# Designing a minibinder for an SseB domain protein

The surface this binder covers is a patch of strands and loops, with helices at its edges, on an SseB protein N-terminal domain-containing protein from Saccharopolyspora. The binder is a helical protein of 93 residues. All structures and outcomes here are computed predictions, not laboratory measurements.

Target sequence: MPEEPELVVVAERARRSEAGSRAVFKALARSYLYARTSEDAPLLHVADLGERGRWASVFSTRERLAATIGECDAIGMPGMDFLEFVPTGVGLVLDPRDPHALPCRRTCSTRRPQPSA

Starting binder: NKLKEKEEKNKKKFMELGQFEFPILLAIIRSGFFSDEELQDMFDKFVETMADFAKKNNIPLKDVKELADELAKEPEGKDLAKEFYKEMKKKLN

Co-folded model of the target and the binder:
Amino acid sequence: MPEEPELVVVAERARRSEAGSRAVFKALARSYLYARTSEDAPLLHVADLGERGRWASVFSTRERLAATIGECDAIGMPGMDFLEFVPTGVGLVLDPRDPHALPCRRTCSTRRPQPSA
Amino acid sequence: NKLKEKEEKNKKKFMELGQFEFPILLAIIRSGFFSDEELQDMFDKFVETMADFAKKNNIPLKDVKELADELAKEPEGKDLAKEFYKEMKKKLN
């Protein structure tokens, strides 16, 4: 049986509360990621969910992106670069139409330390 | 013909908008990471976004129903898609 990709395995564990945000973002950084962009500039296309923040989809494969949102302008890049590209405060949803779909948000608040999750 | 082309373009954009935002919302709900109040706020905003688009671009209810049927195909999305359609009908009346 072929090995599962690291990102998918980590996402599945995170859904079961068996992996935390640090492990998820480490796996994202090690992966090649795809996202929808706007026509005018290399800006992430985001969903504005109001007071609860802005969210963008990120995809582990180009095929998953196309299956979820159809033909659109998209960009692929190493996850390390992608994570620097994401505007502060924008949450990510990995592979939203897959069983391992996972909302991810950087826990950038150092004023309220959390043990995990 | 140009009117028909505009209507088809608007419908395509409407479908694309819903198909982009709904899986995001559903993944957030399925995660269990958010309170009921947070989820309700996000759902209400989603409906507002779709309703504003539909009013501005004269999207008929048959296309709203078509979108809701597509959204219901998402894993665990059937109930949320039904609620979406219900709320859209209220807003577009």

Each variant mutates the current lead, initially the starting binder, and is compared with it. Mutated positions always belong to the binder.

## The rim and beyond

Q: What happens with R to Y at position 30, in helix 1?

A: The score is about level, so the lead stays. The arginine sits near the like charge of target R15, which the tyrosine only grazes. Removing that possible repulsion brings no evident benefit.

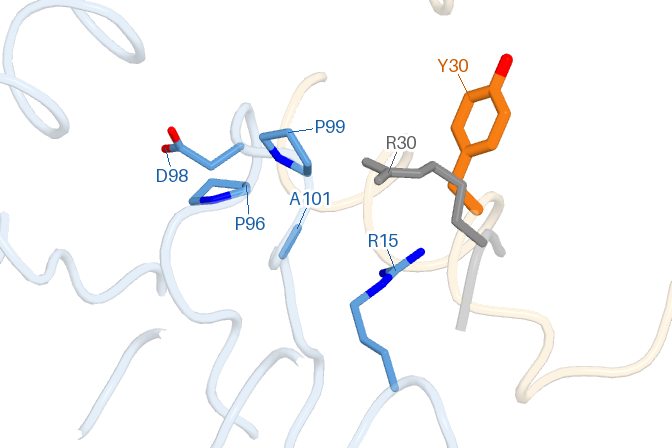
R to Y at position 30 near target R15 and P96, with the old side chain gray, the new one orange and target residues blue. Only one of the repeated predictions is pictured each time, with dashes for its possible hydrogen bonds; some don't hold up in repeat predictions, and the text doesn't count them.

Q: How about P to R at position 23, also in helix 1, with R to D at position 30?

A: The pair is expected to reduce affinity and is dropped. D30 gains a salt bridge and a backbone hydrogen bond with target R15. R23 keeps the proline's contacts with target T68 and P96 and hydrogen bonds to the T68 backbone, but brings positive charge close to target R97. That repulsion may outweigh the gains, though neither mutation is tested alone.

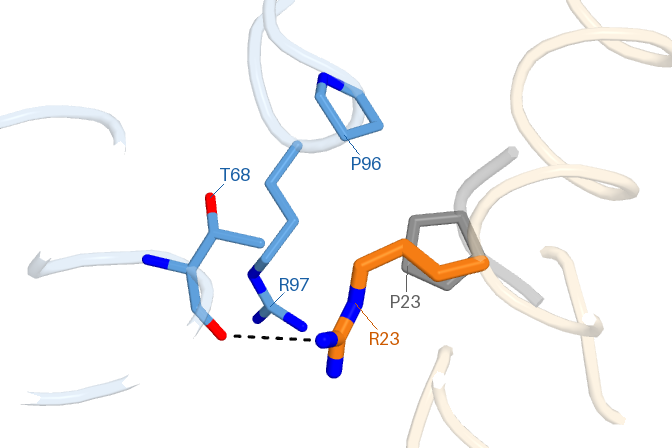
P to R at position 23, with target T68, P96 and R97.

Q: What does Y to F at position 85, in helix 4, do?

A: Predicted binding is essentially unchanged, and the lead stands. Neither ring makes steady contact with the target, so the lost hydroxyl has no evident role at the interface.

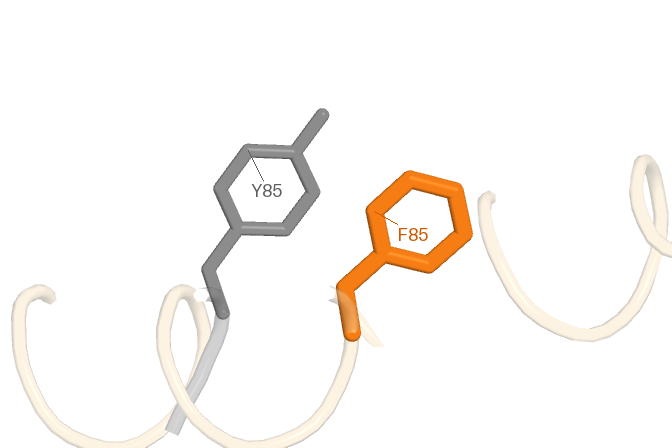
Y to F at position 85, with no target residue close enough to draw.

Q: And E to D at position 74, in a loop?

A: This variant scores above the lead and replaces it. Both acids lie against target R97 and form a salt bridge with it, aspartate with a side chain one carbon shorter. Elsewhere, binder E16 gains a salt bridge with target R36, and binder I24 meets target S57. A small shift in seating may help, since the local contacts do not explain the gain.

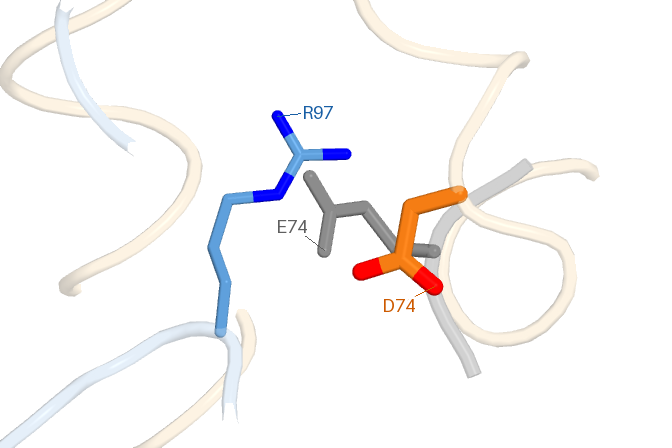
E to D at position 74, with target R97.

## Helix 1 along the target's strands

Q: What follows from F to T at position 20?

A: It scores about the same as the lead and is not adopted. The phenylalanine covers target H45, V46, A47 and I69, while the smaller threonine touches R36 and H45 and hydrogen bonds to R36. Binder E21 gains a hydrogen bond to target H45, and binder D41 loses its salt bridge with target R52. The gains and losses appear to cancel.

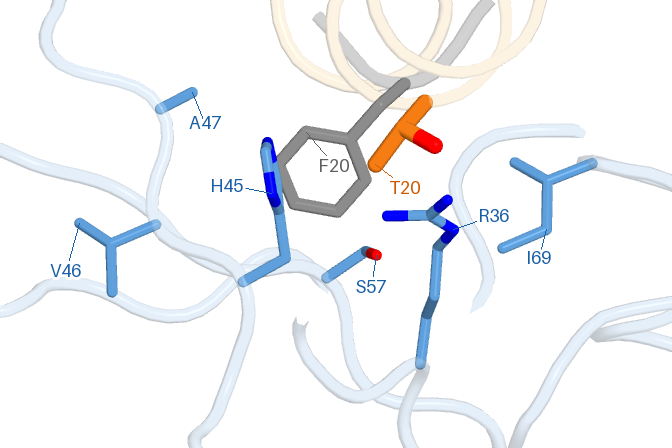
F to T at position 20, with target R36, H45, V46, A47 and I69.

Q: What about F to W at position 20?

A: Again the score hardly moves, and the lead remains. Tryptophan keeps target H45 and I69 but trades V46 and A47 for R36 and S57. This position seems to tolerate very different side chain sizes.

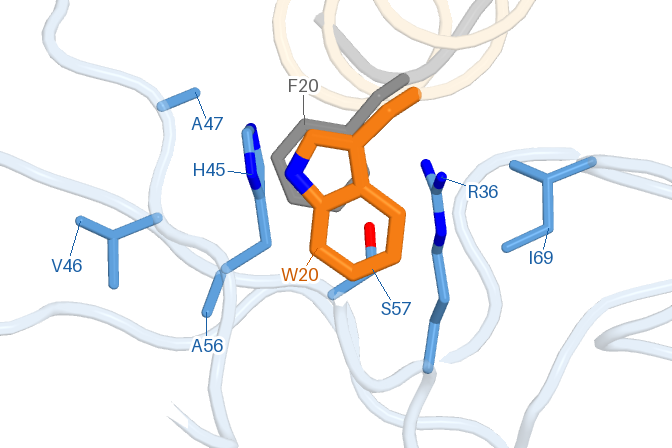
F to W at position 20, with target R36, H45, S57 and I69.

Q: How does E to Y at position 21 fare?

A: It is predicted to boost binding, and the variant becomes the current lead, carrying Y21 and D74. Glutamate rests only on target A47. Tyrosine spans A47 and L49 and hydrogen bonds to the backbone of target D48. A broad ring with a polar tip plausibly suits this strand, which offers both nonpolar side chains and an accessible backbone.

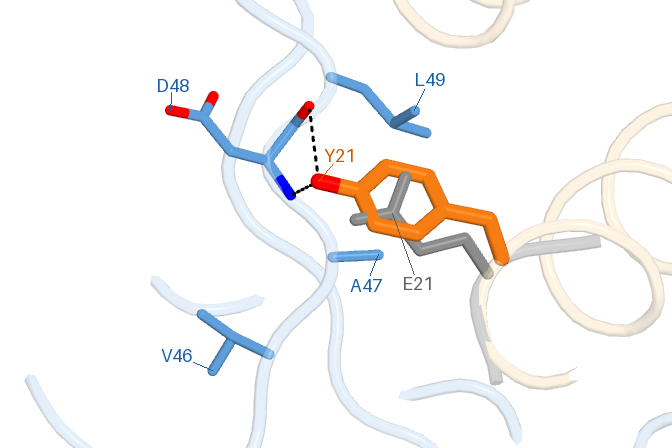
E to Y at position 21, with target A47, D48 and L49.

Q: What comes of Y to V at position 21 with M to Q at position 42, in helix 2?

A: This variant is far inferior by the score and is discarded. In the lead, Y21 and M42 both touch target L49, and M42 also contacts target R52. The variant has no reliably predicted placement, so its contacts cannot be read. Shrinking one partner of L49 and making the other polar may undermine that patch, but the blame cannot be divided.

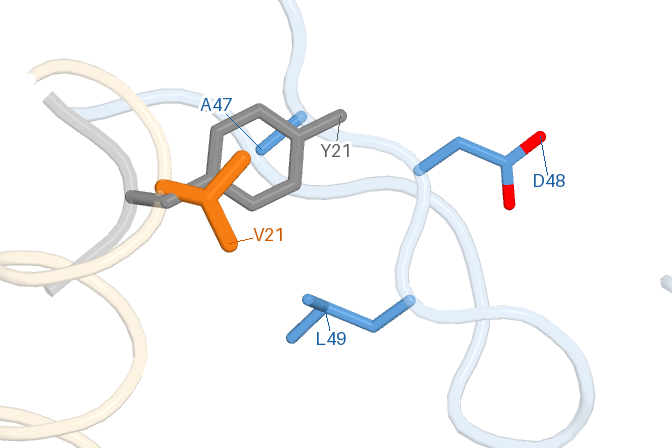
Y to V at position 21, with target A47, D48 and L49.

Q: And Y to I at position 21 on its own?

A: The result is expected to be a weaker binder, so Y21 stays. Isoleucine retains target A47 but loses L49 and the hydrogen bond to the D48 backbone. Nonpolar character alone is apparently insufficient without tyrosine's reach or hydroxyl.

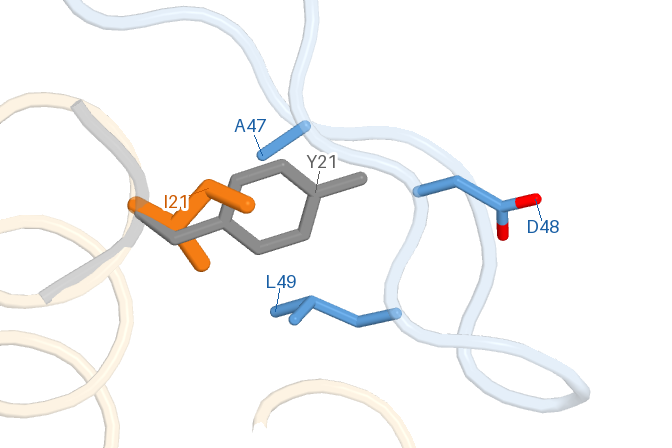
Y to I at position 21, with target A47, D48 and L49.

## Around target W55, P103 and R52

Q: What is the effect of F to V at position 34, in the loop after helix 1, with E to L at position 38, in helix 2?

A: The pair scores far below the lead and is set aside. F34 nestles against target W55 and P103, whereas valine leaves both and merely brushes target R52. L38 still touches R52 but cannot form the glutamate's salt bridge. Binder I28 and F33 also lose target V93 and L102, respectively. Either mutation could contribute.

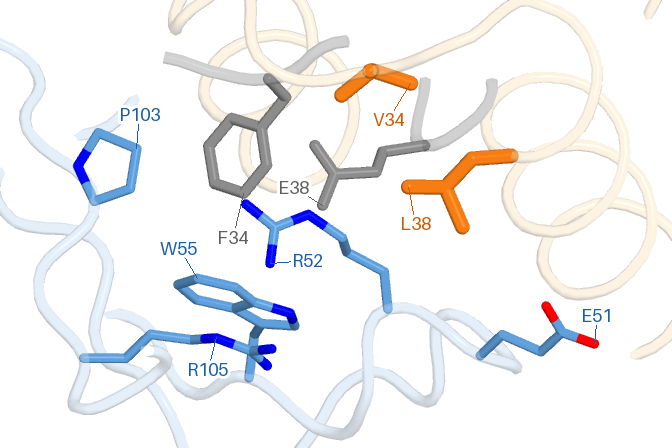
F to V at position 34 and E to L at position 38, with target R52, W55 and P103.

Q: What does F to L at position 34 do alone?

A: It is predicted to diminish binding sharply, and the lead is retained. Leucine makes no lasting target contact, and the neighbouring binder F33 loses target L102. A change at position 34 is thus enough for a large drop.

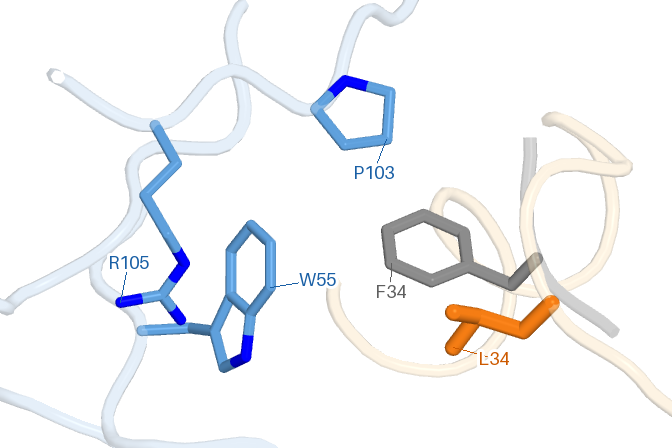
F to L at position 34, with target W55 and P103.

Q: And F to I at position 34?

A: This too is expected to reduce affinity greatly, so F34 stays. Like valine, isoleucine misses target W55 and P103 and only skims R52, while binder I28 and F33 again lose target V93 and L102. All three aliphatic replacements suggest that a large, flat ring fits here and steadies the surrounding contacts.

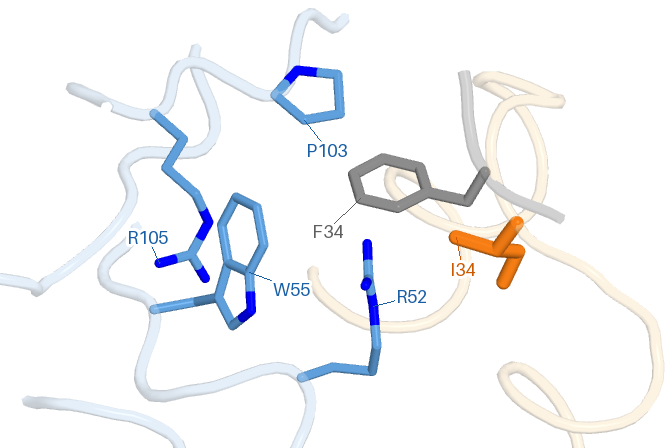
F to I at position 34, with target R52, W55 and P103.

Q: How does E to R at position 38 compare?

A: The variant is inferior by the score and is not kept. A salt bridge with target R52 gives way to two positive charges side by side. Binder D41 also loses its salt bridge with R52, so that arginine probably favors acidic neighbours.

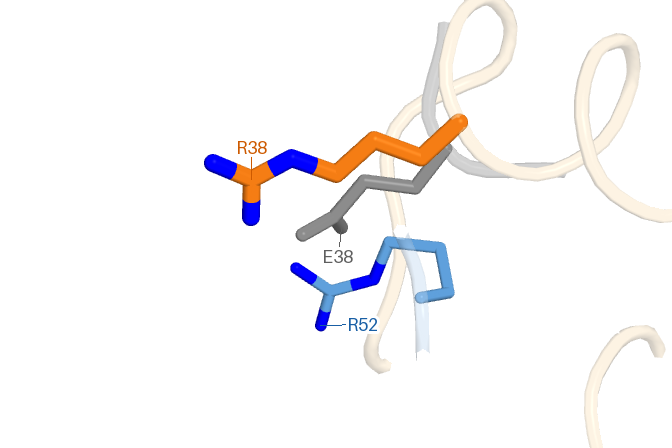
E to R at position 38, with target R52.

Q: What about T to K at position 49, in helix 2?

A: It scores below the lead, which is unchanged. Threonine scarcely reaches target D48, while lysine lies against it and forms a salt bridge. That new contact does not explain the decline. Binder I24 loses target W55, which may cost more than the charge pair provides.

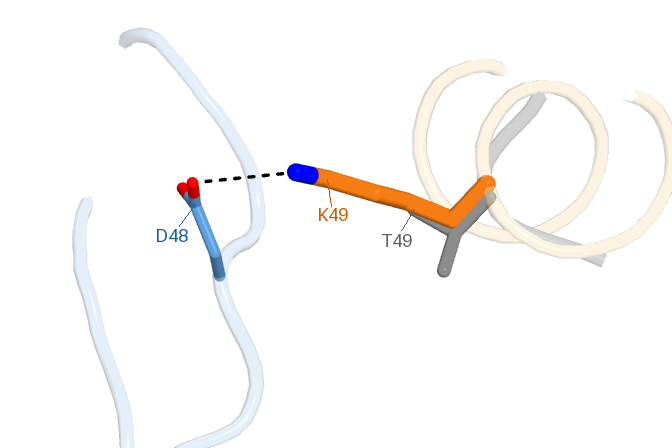
T to K at position 49, with target D48.

Q: What happens with S to D at position 31, in helix 1?

A: The mutation is predicted to diminish binding and is dropped. Both residues touch target P103, but with aspartate present, binder F33 loses target L102 and P103, and binder I28 loses target V93. A charge beside this nonpolar cluster likely disturbs its fit.

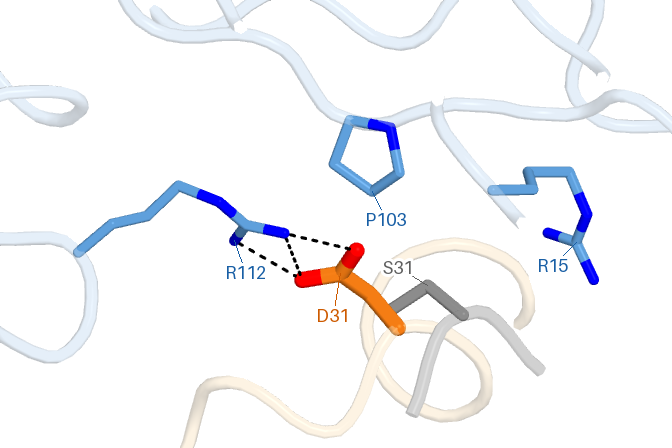
S to D at position 31, with target R15, P103 and R112.

## Helix 1 beside target T68 and P96

Q: How do P to V at position 23 and A to V at position 27 fare together?

A: They are expected to make a weaker binder, and the lead holds. V23 keeps target P96 and R97 but loses T68. Where alanine touches only P96, V27 also reaches target V93, A101 and L102. Meanwhile binder F20 loses target R36 and I69, and binder I28 loses V93. Extra bulk may displace the helix, though the two mutations are not separated.

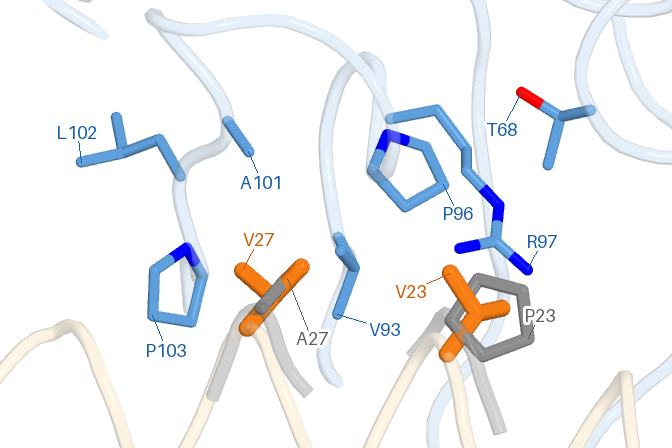
P to V at position 23 and A to V at position 27, with target T68, V93, P96, A101 and L102.

Q: What results from F to T at position 20 with P to I at position 23?

A: The pair is expected to enhance affinity, and this variant becomes the lead. T20 exchanges the ring's broad coverage for contact and a hydrogen bond with target H45. I23 keeps target T68 and P96 but no longer touches R97. Binder Q19 gains hydrogen bonds to target R36 and the backbone of target I69.

Isoleucine can donate the backbone hydrogen bond that proline cannot, so helix 1 may settle differently. T20 alone scores level on an earlier lead, but I23 is never tested alone, so the credit belongs to the pair.

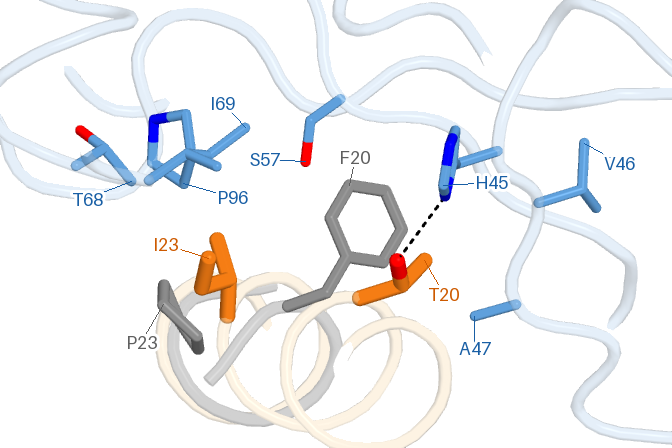
F to T at position 20 and P to I at position 23, with target H45, T68, I69 and P96.

## The whole interface

The best design overall carries T20, Y21, I23 and D74. It scores far above the starting binder, and its interface is predicted with confidence.

Final binder: NKLKEKEEKNKKKFMELGQTYFIILLAIIRSGFFSDEELQDMFDKFVETMADFAKKNNIPLKDVKELADELAKDPEGKDLAKEFYKEMKKKLN

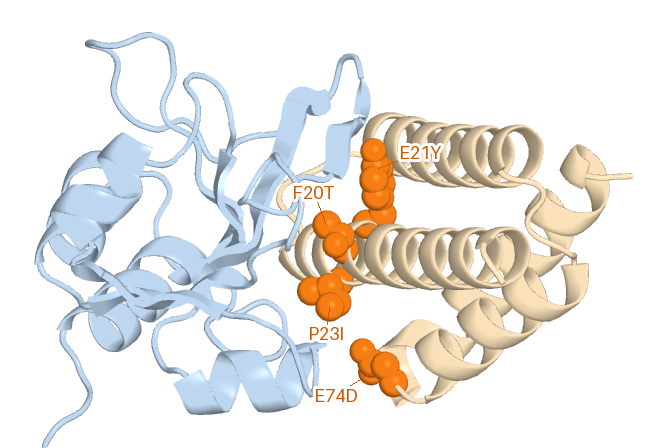
The final complex, with the target pale blue, the binder pale orange and side chains that differ from the start as orange spheres.

The predictions favor a nonpolar centre, with binder I24, I28, F33 and F34 covering target W55, V93, L102 and P103. Position 34 is especially sensitive and favors phenylalanine against W55. Position 21 favors tyrosine, which reaches target L49 and the D48 backbone, with binder M42 also on L49. Threonine at 20 and isoleucine at 23 are favored together, facing target H45, T68 and P96. Around this centre, acids at binder positions 16, 38, 41 and 74 pair with target R36, R52 and R97.

The predictions argue against aliphatic replacements at 21 or 34, aspartate at 31, arginine at 38 and lysine at 49. They also disfavor R23 with D30, and V23 with V27. Added contacts or salt bridges do not ensure better predicted binding, particularly when the existing nonpolar contacts loosen.